# Nanobody design against a ureidoglycine aminohydrolase cupin domain

The target is the (S)-ureidoglycine aminohydrolase cupin domain-containing protein from Actinomycetes.

Target sequence, possibly a single domain: MPDLPRVVCADVPHLDLGAPATDALACADRELATHAGVSVGLWEAGPGVDTDIEVDELFVVLSGAGTVTFDDGSSVQLRPGALVRLHAGERTRWEITERLRKLYVA

Starting nanobody, numbered sequentially: QVQLQESGGGLVQPGGSLRLSCAASGFDSSIRVSSWVRQAPGEGREWVSTIFLRDDNTYYADSVEGRFTIARDNVKNTLYLLMDSLKSDDTAVYYCARGIHGILVGNLKYWGQGTQVTVSS

The predicted pose of the binder on its target:
């Protein structure tokens, strides 16, 4: 059986995520691993405003800046080190001011 | 690896109905959502509907809620979009897509080639 590497990614903040989308905040996504039933990956988005409907997810912001606003009117400032929980079905509004990278577990 | 193929598009009069199908082959256990996205000529891509694969909860864009129904058949590995009360504004190429997280079109990992729906009198 092939062994899974112990190091999943040696440089999470700088890993190339590929060409960004031409819409949707110029986002890029790269799954790093599936382990113990969950996916771990990286997501990146550029400046702008867009909306989404979320899945169950935890994420930590690695770089960048912005705000995410939820249906109940609450909002979270996105800064490096912020650890945020998203619930499946939540409608969100993302306002990115500096290209933002997050590591997600979902 | 997942491959998606849409079918069921066509020309229909306003007020009419269509059923779109999306046959999937292959497998990716990390997929969490299946979605329909549409694109009218000269427009950006517009999210239409999503079904969450864990619990079959469904979500719809405001422009289609009450008129469209998303469903899936796990045995046939097929996603459906039942479109009723069609309007000229619904004219677009309809894509099925599957994703790991989120429903922004940039977060959708696998895409079909699309099927044309045209609503005109």
């Amino acid at each position: 059986m092939p062994d899974l590497p112990r190091v999943v990614c040696a440089d999470v903040p700088h890993l190339d995520l590929g060409a960004p989308a031409t819409d949707a905040l110029a986002c890029a996504d790269r799954e790093l691993a599936t382990h113990a039933g969950v996916s771990v990956g990286l997501w990146e988005a550029g400046p702008g405003v867009d909306t989404d409907i979320e899945v169950d997810e935890l994420f930590v912001v690695l770089s960048g800046a912005g705000t995410v606003t939820f249906d109940d009117g609450s909002s979270v400032q996105l800064r490096p080190g912020a650890l945020v929980r998203l619930h499946a079905g939540e409608r969100t509004r993302w306002e990115i001011t500096e290209r933002l990278r997050k590591l997600y577990v979902a | 690896q997942v491959q998606l193929q849409e079918s069921g598009g066509g020309l229909v009069q306003p007020g009419g109905s269509l059923r779109l199908s999306c046959a999937a082959s292959g497998f990716d256990s990390s997929i969490r959502v299946s979605s329909w996205v549409r694109q009218a000529p000269g427009e950006g891509r517009e999210w239409v509907s999503t079904i969450f694969l864990r619990d079959d909860n469904t979500y719809y864009a405001d422009s289609v809620e009450g008129r469209f129904t998303i469903a899936r058949d796990n045995v046939k590995n097929t996603l459906y979009l039942l479109m009723d009360s069609l309007k000229s504004d619904d004219t677009a190429v309809y894509y099925c897509a599957r994703g790991i997280h989120g429903i922004l079109v940039g977060n959708l990992k696998y895409w079909g080639q699309g099927t044309q729906v045209t609503v005109s009198s």

All structures and outcomes here are computed predictions that have not been tested experimentally.

## Step 1: R54M+Y59S

The R54M+Y59S change in CDR2 is predicted to hurt binding. In the starting binder, R54 forms a salt bridge with target D56, and Y59 rests against target I53 and G89. The variant cannot be placed reliably on the target, so its contacts are unknown, and neither change can be blamed alone. The starting design remains the parent sequence.

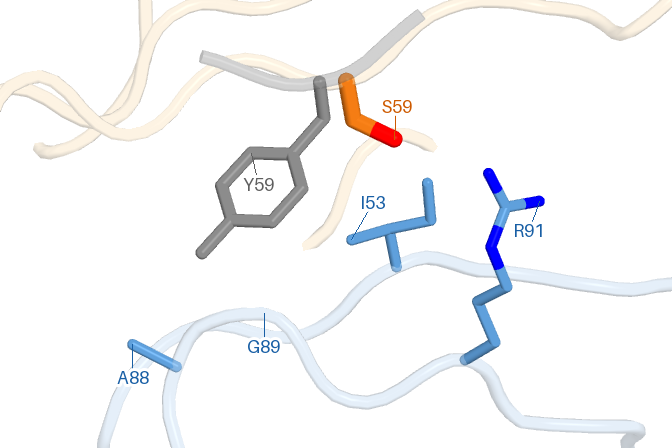
Y59S near target I53, A88, G89 and R91, with the old side chain gray, the new one orange and target residues blue. These views use one predicted model apiece and draw its polar contacts as dashes; the discussion ignores those that don't recur across predictions.

## Step 2: R32K

If the binder acquires R32K, the complex is expected to be more stable. In CDR1, R32 hydrogen bonds to the backbone of target A106, whereas K32 lies against target V55. Lysine keeps the positive charge, and its slimmer end may fit more easily beside the valine. R32K is carried forward.

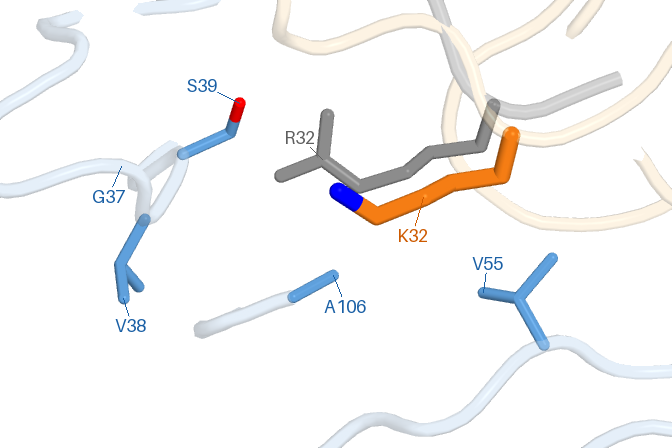
R32K with target G37, V38, S39, V55 and A106.

## Step 3: S29F+L108F

S29F+L108F in the binder greatly strengthens predicted binding. S29 in CDR1 only grazes target T34, and F29 finds no consistent partner in this model. Position 108 in CDR3 has none before or after, while binder H101 loses its packing against target D29 and W43. The contacts do not explain the gain, which cannot be assigned to either change alone. Both join the parent sequence.

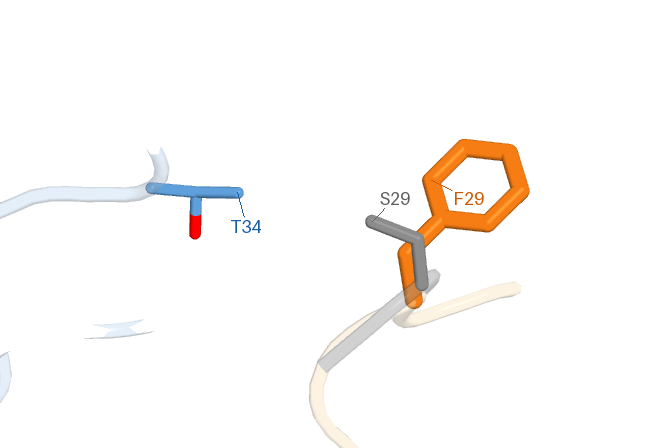
S29F beside target T34.

## Step 4: R54T

Compared with the parent sequence, R54T is predicted to bind about equally well. The short, neutral threonine gives up the CDR2 salt bridge to target D56 and makes no lasting contact of its own. Binder H101 regains packing against target W43. The salt bridge appears dispensable, but removing it brings no advantage, and R54 stays.

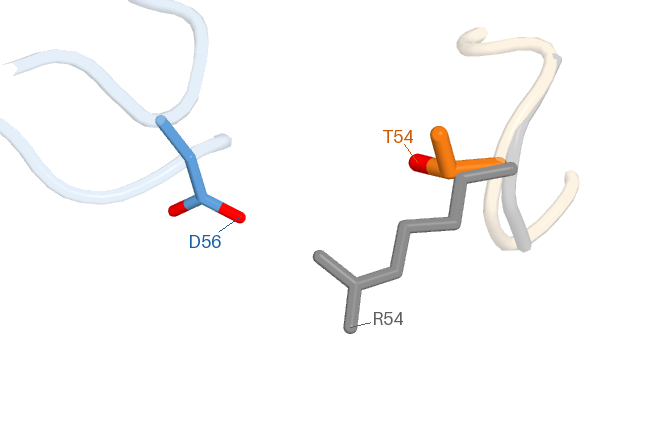
R54T beside target D56.

## Step 5: N107Y

Once N107Y is in the sequence, predicted affinity is lower. N107 in CDR3 both touches target W43 and hydrogen bonds to it. Tyrosine packs against target W43 and D52, but its hydrogen bond goes to D52. The added contact apparently does not make up for a small amide bonded to the tryptophan. N107 is retained.

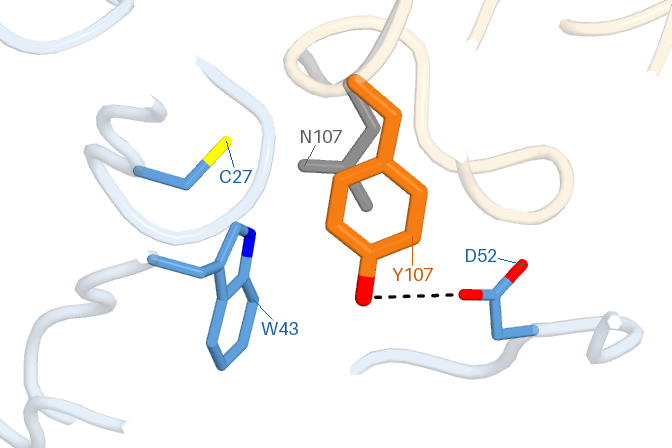
N107Y with target C27, W43 and D52.

## Step 6: F52V

The F52V change is predicted to hurt binding severely. The F52 ring in CDR2 covers target I53, E54, V55 and A88, while valine only just reaches A88. Binder S30 also loses its hydrogen bond to target E31, and binder L104 gains contact with target D52. Lost coverage need not be the cause, since valine's branched shape may itself fit poorly here. The change is dropped.

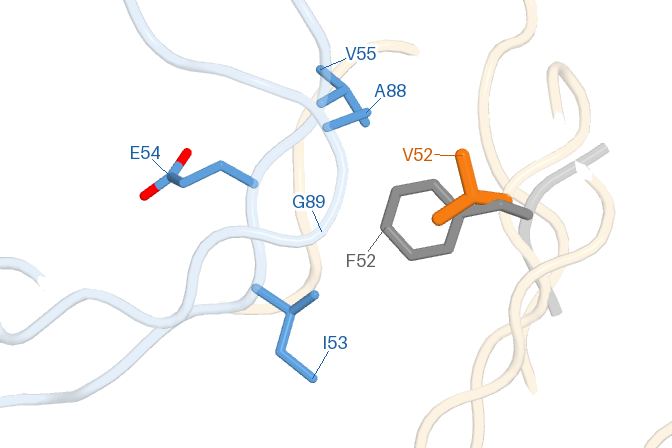
F52V with target I53, E54, V55, A88 and G89.

## Step 7: I103H+N107M

With I103H+N107M in CDR3, the complex is expected to be much less stable. Binder I103 packs against target D52 and I53, and its backbone hydrogen bonds to D52. Histidine keeps these contacts, touches target T51 and adds hydrogen bonds to the backbone of all three residues. Binder M107 leaves target W43 for C27, A28 and D29.

Elsewhere, binder I100 loses target E31, and binder L104 trades target A24 for D52. The new hydrogen bonds may not repay the cost of burying a polar ring, but the two changes cannot be separated. Neither is kept.

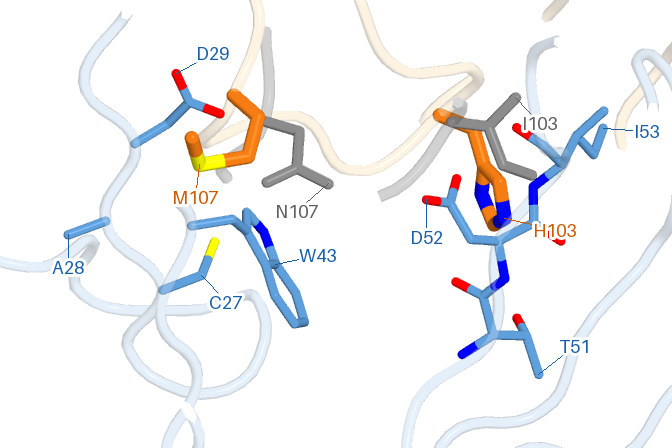
I103H+N107M with target C27, A28, D29, W43, T51, D52 and I53.

## Step 8: S30T

S30T in the binder leaves predicted binding about as it is. Serine and threonine both offer a hydroxyl at this CDR1 position, and both hydrogen bond to target E31. Binder L104 picks up contact with target D52, but the extra methyl group seems to add little. The parent sequence keeps S30.

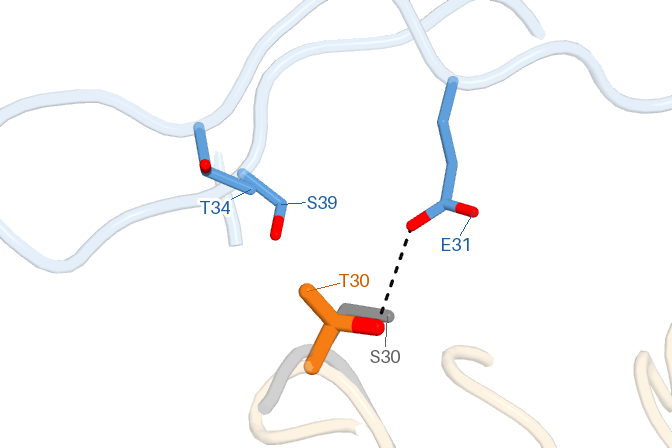
S30T with target E31, T34 and S39.

## Step 9: F52W+K109S

Against the parent sequence, F52W+K109S is predicted to bind far worse. Despite its size, tryptophan touches only target V55 out of the patch that binder F52 covers. In CDR3, serine removes the salt bridge from K109 to target E31, and binder S30 and I100 lose their contacts with that glutamate too. Either disruption could account for the result, and the pair is discarded.

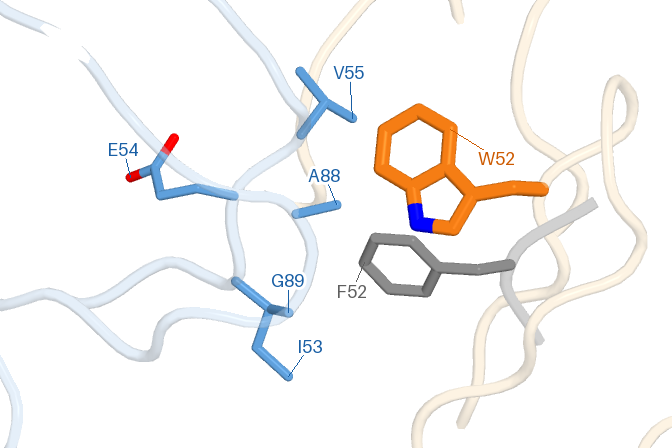
F52W with target I53, E54, V55, A88 and G89.

## Step 10: N107R

With N107R in place, affinity is expected to be lower. Arginine still lies against target W43 and gains a salt bridge to target D52, but it loses the W43 hydrogen bond and brings positive charge close to target K102. New hydrogen bonds from binder K32 to the target A106 backbone and from binder H101 to target Y104 do not rescue it. As with tyrosine, added bulk and the lost bond are plausible causes. N107 stays.

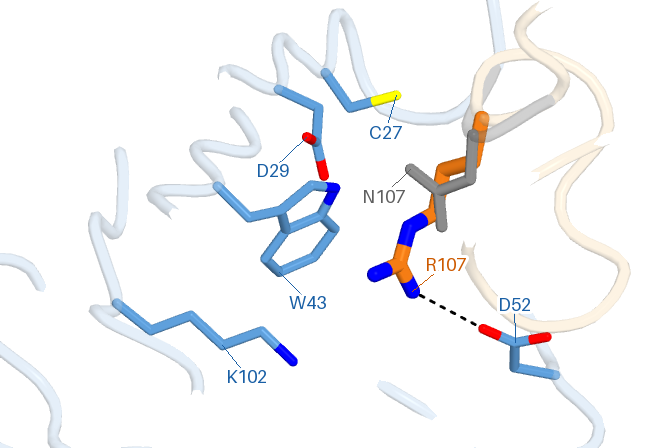
N107R with target C27, D29, W43, D52 and K102.

## Step 11: I103L+N107I

The I103L+N107I change sharply reduces predicted binding. Binder L103 keeps the backbone hydrogen bond to target D52 and the contact with target I53, but no longer packs against D52. Binder I107, whose side chain cannot hydrogen bond, touches target C27 instead of W43. The bond from binder S30 to target E31 also disappears. This step does not show how the cost divides, and both changes are dropped.

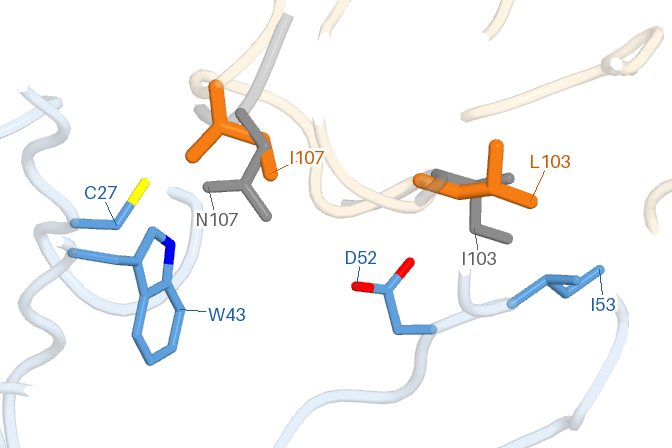
I103L+N107I with target C27, W43, D52 and I53.

## Step 12: G102D

Assuming the binder acquires G102D, the modelled complex is far less stable. G102 in CDR3 sits just within reach of target D52, I53 and V55. Aspartate presses against D52 and puts negative charge near both target D52 and E54. Repulsion probably outweighs the gains, which are packing of binder H101 against target W43 and a backbone hydrogen bond between binder I103 and target I53. Glycine is retained.

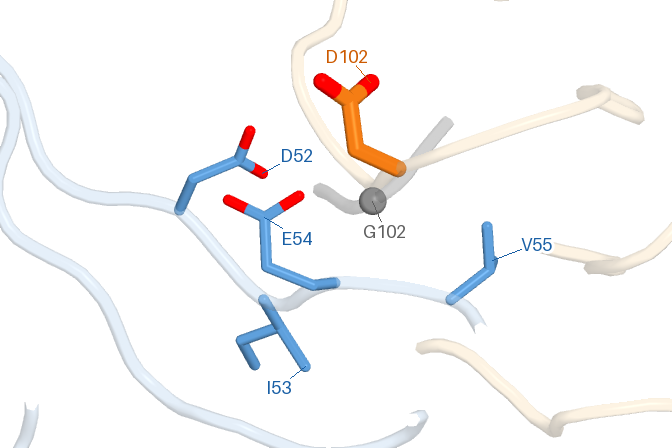
G102D with target D52, I53, E54 and V55.

## Step 13: L104M

L104M in the binder is predicted to strengthen binding. L104 in CDR3 contacts target A24 and D50. Methionine gives up A24 and extends across target L25, D50, T51, D52 and W94, keeping the backbone hydrogen bond to D52. Binder H101 also regains target W43. The longer, flexible side chain probably follows this surface better than a forked leucine can. L104M joins the parent sequence.

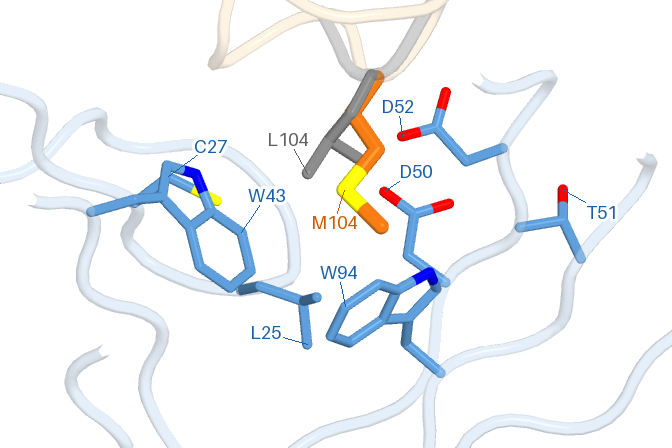
L104M with target L25, C27, W43, D50, T51, D52 and W94.

## Step 14: I103L+G106S

Relative to the parent sequence, I103L+G106S is computed to bind much worse. Binder L103 again loses packing against target D52 while holding the backbone hydrogen bond. G106, also in CDR3, only brushes target A21, D23 and C27, and serine settles against C27. Leucine is a suspect because it also appears in step 11, though neither pair isolates it. Neither change is kept.

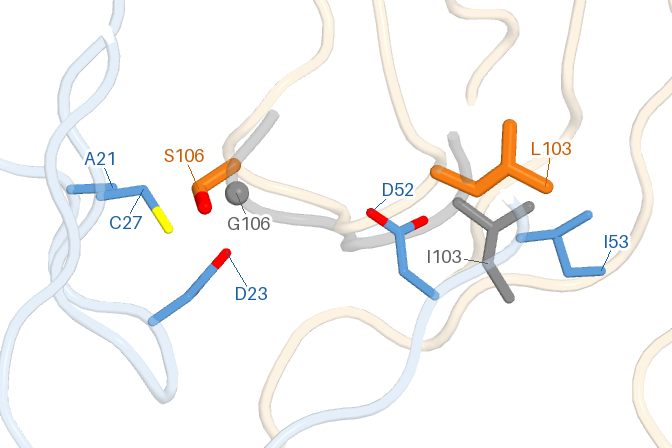
I103L+G106S with target A21, D23, C27, D52 and I53.

## Step 15: F52N

The F52N change is predicted to be roughly neutral for binding. Asparagine gives up the ring's broad contact with target I53, E54, V55 and A88, and only skims the last two. Binder Y59 gains contact with target G89. Valine loses similar coverage at great cost in step 6, on an earlier parent sequence, and the contacts do not explain the difference. F52 stays, although an aromatic ring seems not to be essential.

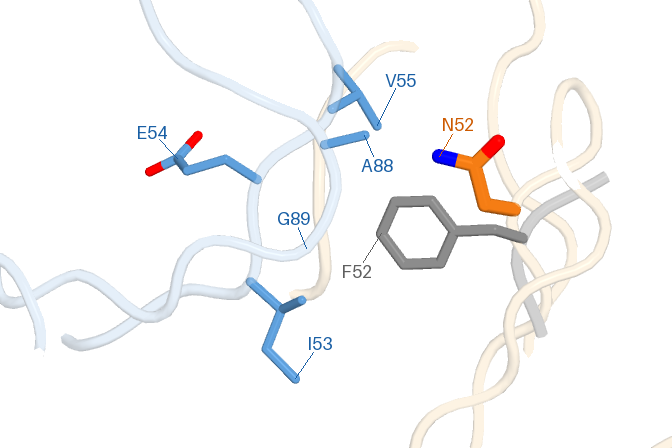
F52N with target I53, E54, V55, A88 and G89.

## Step 16: I103L

If the binder takes I103L alone, the complex is expected to be much less stable. Leucine again keeps target I53 and the backbone hydrogen bond but loses packing against target D52. New contacts from binder R45, Y59 and M104 to target D23, G89 and W43, respectively, do not compensate.

Leucine branches one carbon farther from the backbone than isoleucine, so shape probably matters here beyond hydrophobicity. This change could be enough to explain steps 11 and 14, and it is dropped.

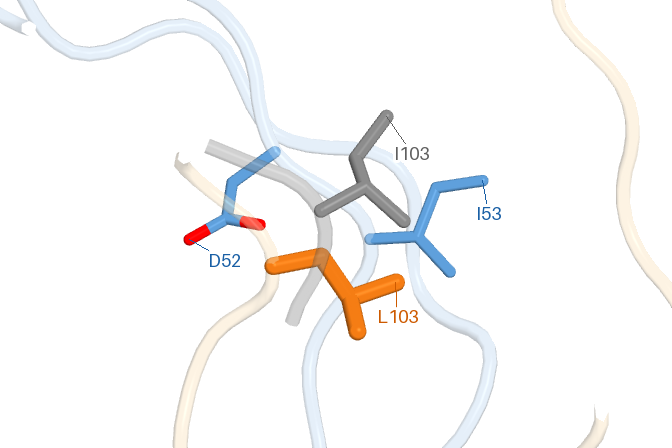
I103L with target D52 and I53.

## Step 17: G106H

G106H in the binder weakens predicted binding. Histidine packs against target A21, D23 and C27, which glycine scarcely reaches, so filling this space does not in itself help. The CDR3 loop may depend on glycine's small size or its freedom to adopt unusual backbone angles. G106 stays.

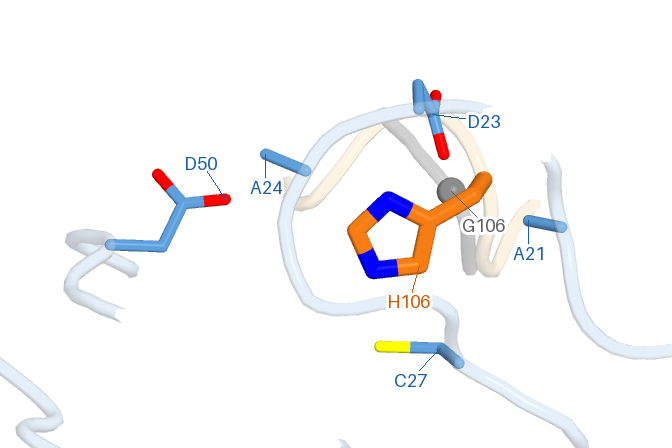
G106H with target A21, D23, A24, C27 and D50.

## Step 18: I103V

Once I103V is in the sequence, predicted affinity is essentially unchanged. Valine preserves the packing against target D52 and I53 and the backbone hydrogen bond to D52. Like isoleucine and unlike leucine, it branches at the beta carbon, which suggests that bulk close to the backbone is what counts. The parent sequence keeps I103.

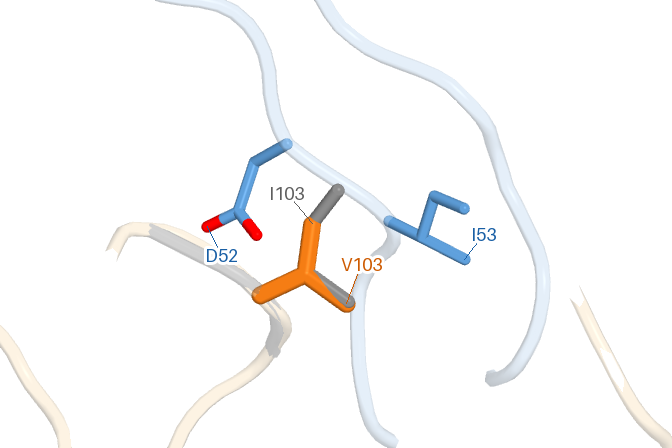
I103V with target D52 and I53.

## Step 19: G106L

Compared with the parent sequence, G106L is predicted to bind worse. Leucine replaces glycine's light contacts with no stable contact at all, and its neighbours rearrange. Binder M104 trades target L25 for W43, binder V105 meets target A24 and L25, and binder N107 loses its hydrogen bond to W43. As with histidine, a bulky side chain seems to suit this loop poorly. The change is dropped.

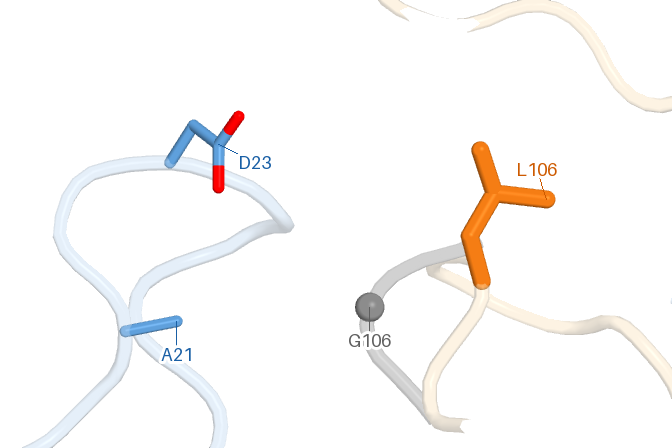
G106L with target A21 and D23.

## The final design

The best design is the one from step 13, carrying S29F+R32K+L104M+L108F. It is predicted to bind far better than the start, and its interface is modelled with confidence. In this model, binder F29 rests against target T34 and G37, and binder K32 against target V55 and A106.

Final sequence: QVQLQESGGGLVQPGGSLRLSCAASGFDFSIKVSSWVRQAPGEGREWVSTIFLRDDNTYYADSVEGRFTIARDNVKNTLYLLMDSLKSDDTAVYYCARGIHGIMVGNFKYWGQGTQVTVSS

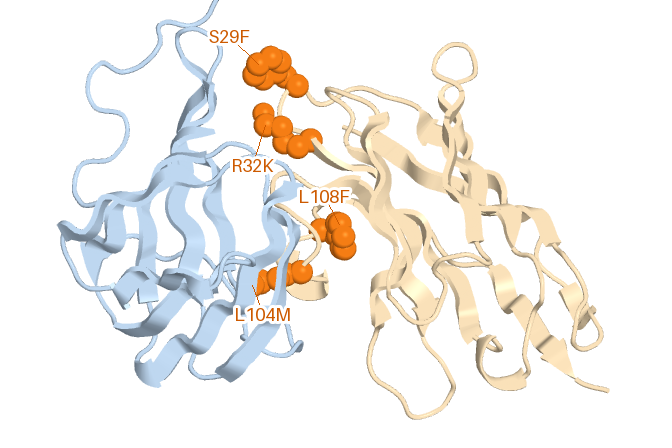
The whole final complex, with the target pale blue, the binder pale orange and side chains that differ from the start as orange spheres.

## What this target wants from a binder

The predictions favor a CDR3 fitted closely to target W43 and the strand from D50 to I53. In the binder, that means isoleucine or valine at 103, methionine over leucine at 104, asparagine at 107 to hydrogen bond with target W43, and glycine at 102 and 106. Binder H101 bonds to target D29, and binder I100 and K109 meet target E31, though none of the three is tested alone.

Around this core, the predictions favor lysine at binder position 32 and the F29 and F108 pair. Position 52 accepts phenylalanine or asparagine, and positions 30 and 54 tolerate threonine.

The changes to avoid in the binder are aspartate at 102 beside the target's acidic residues, leucine at 103, valine at 52, and bulky side chains at 106 or 107. In these models, extra contacts often fail to make up for a side chain of unsuitable shape or charge.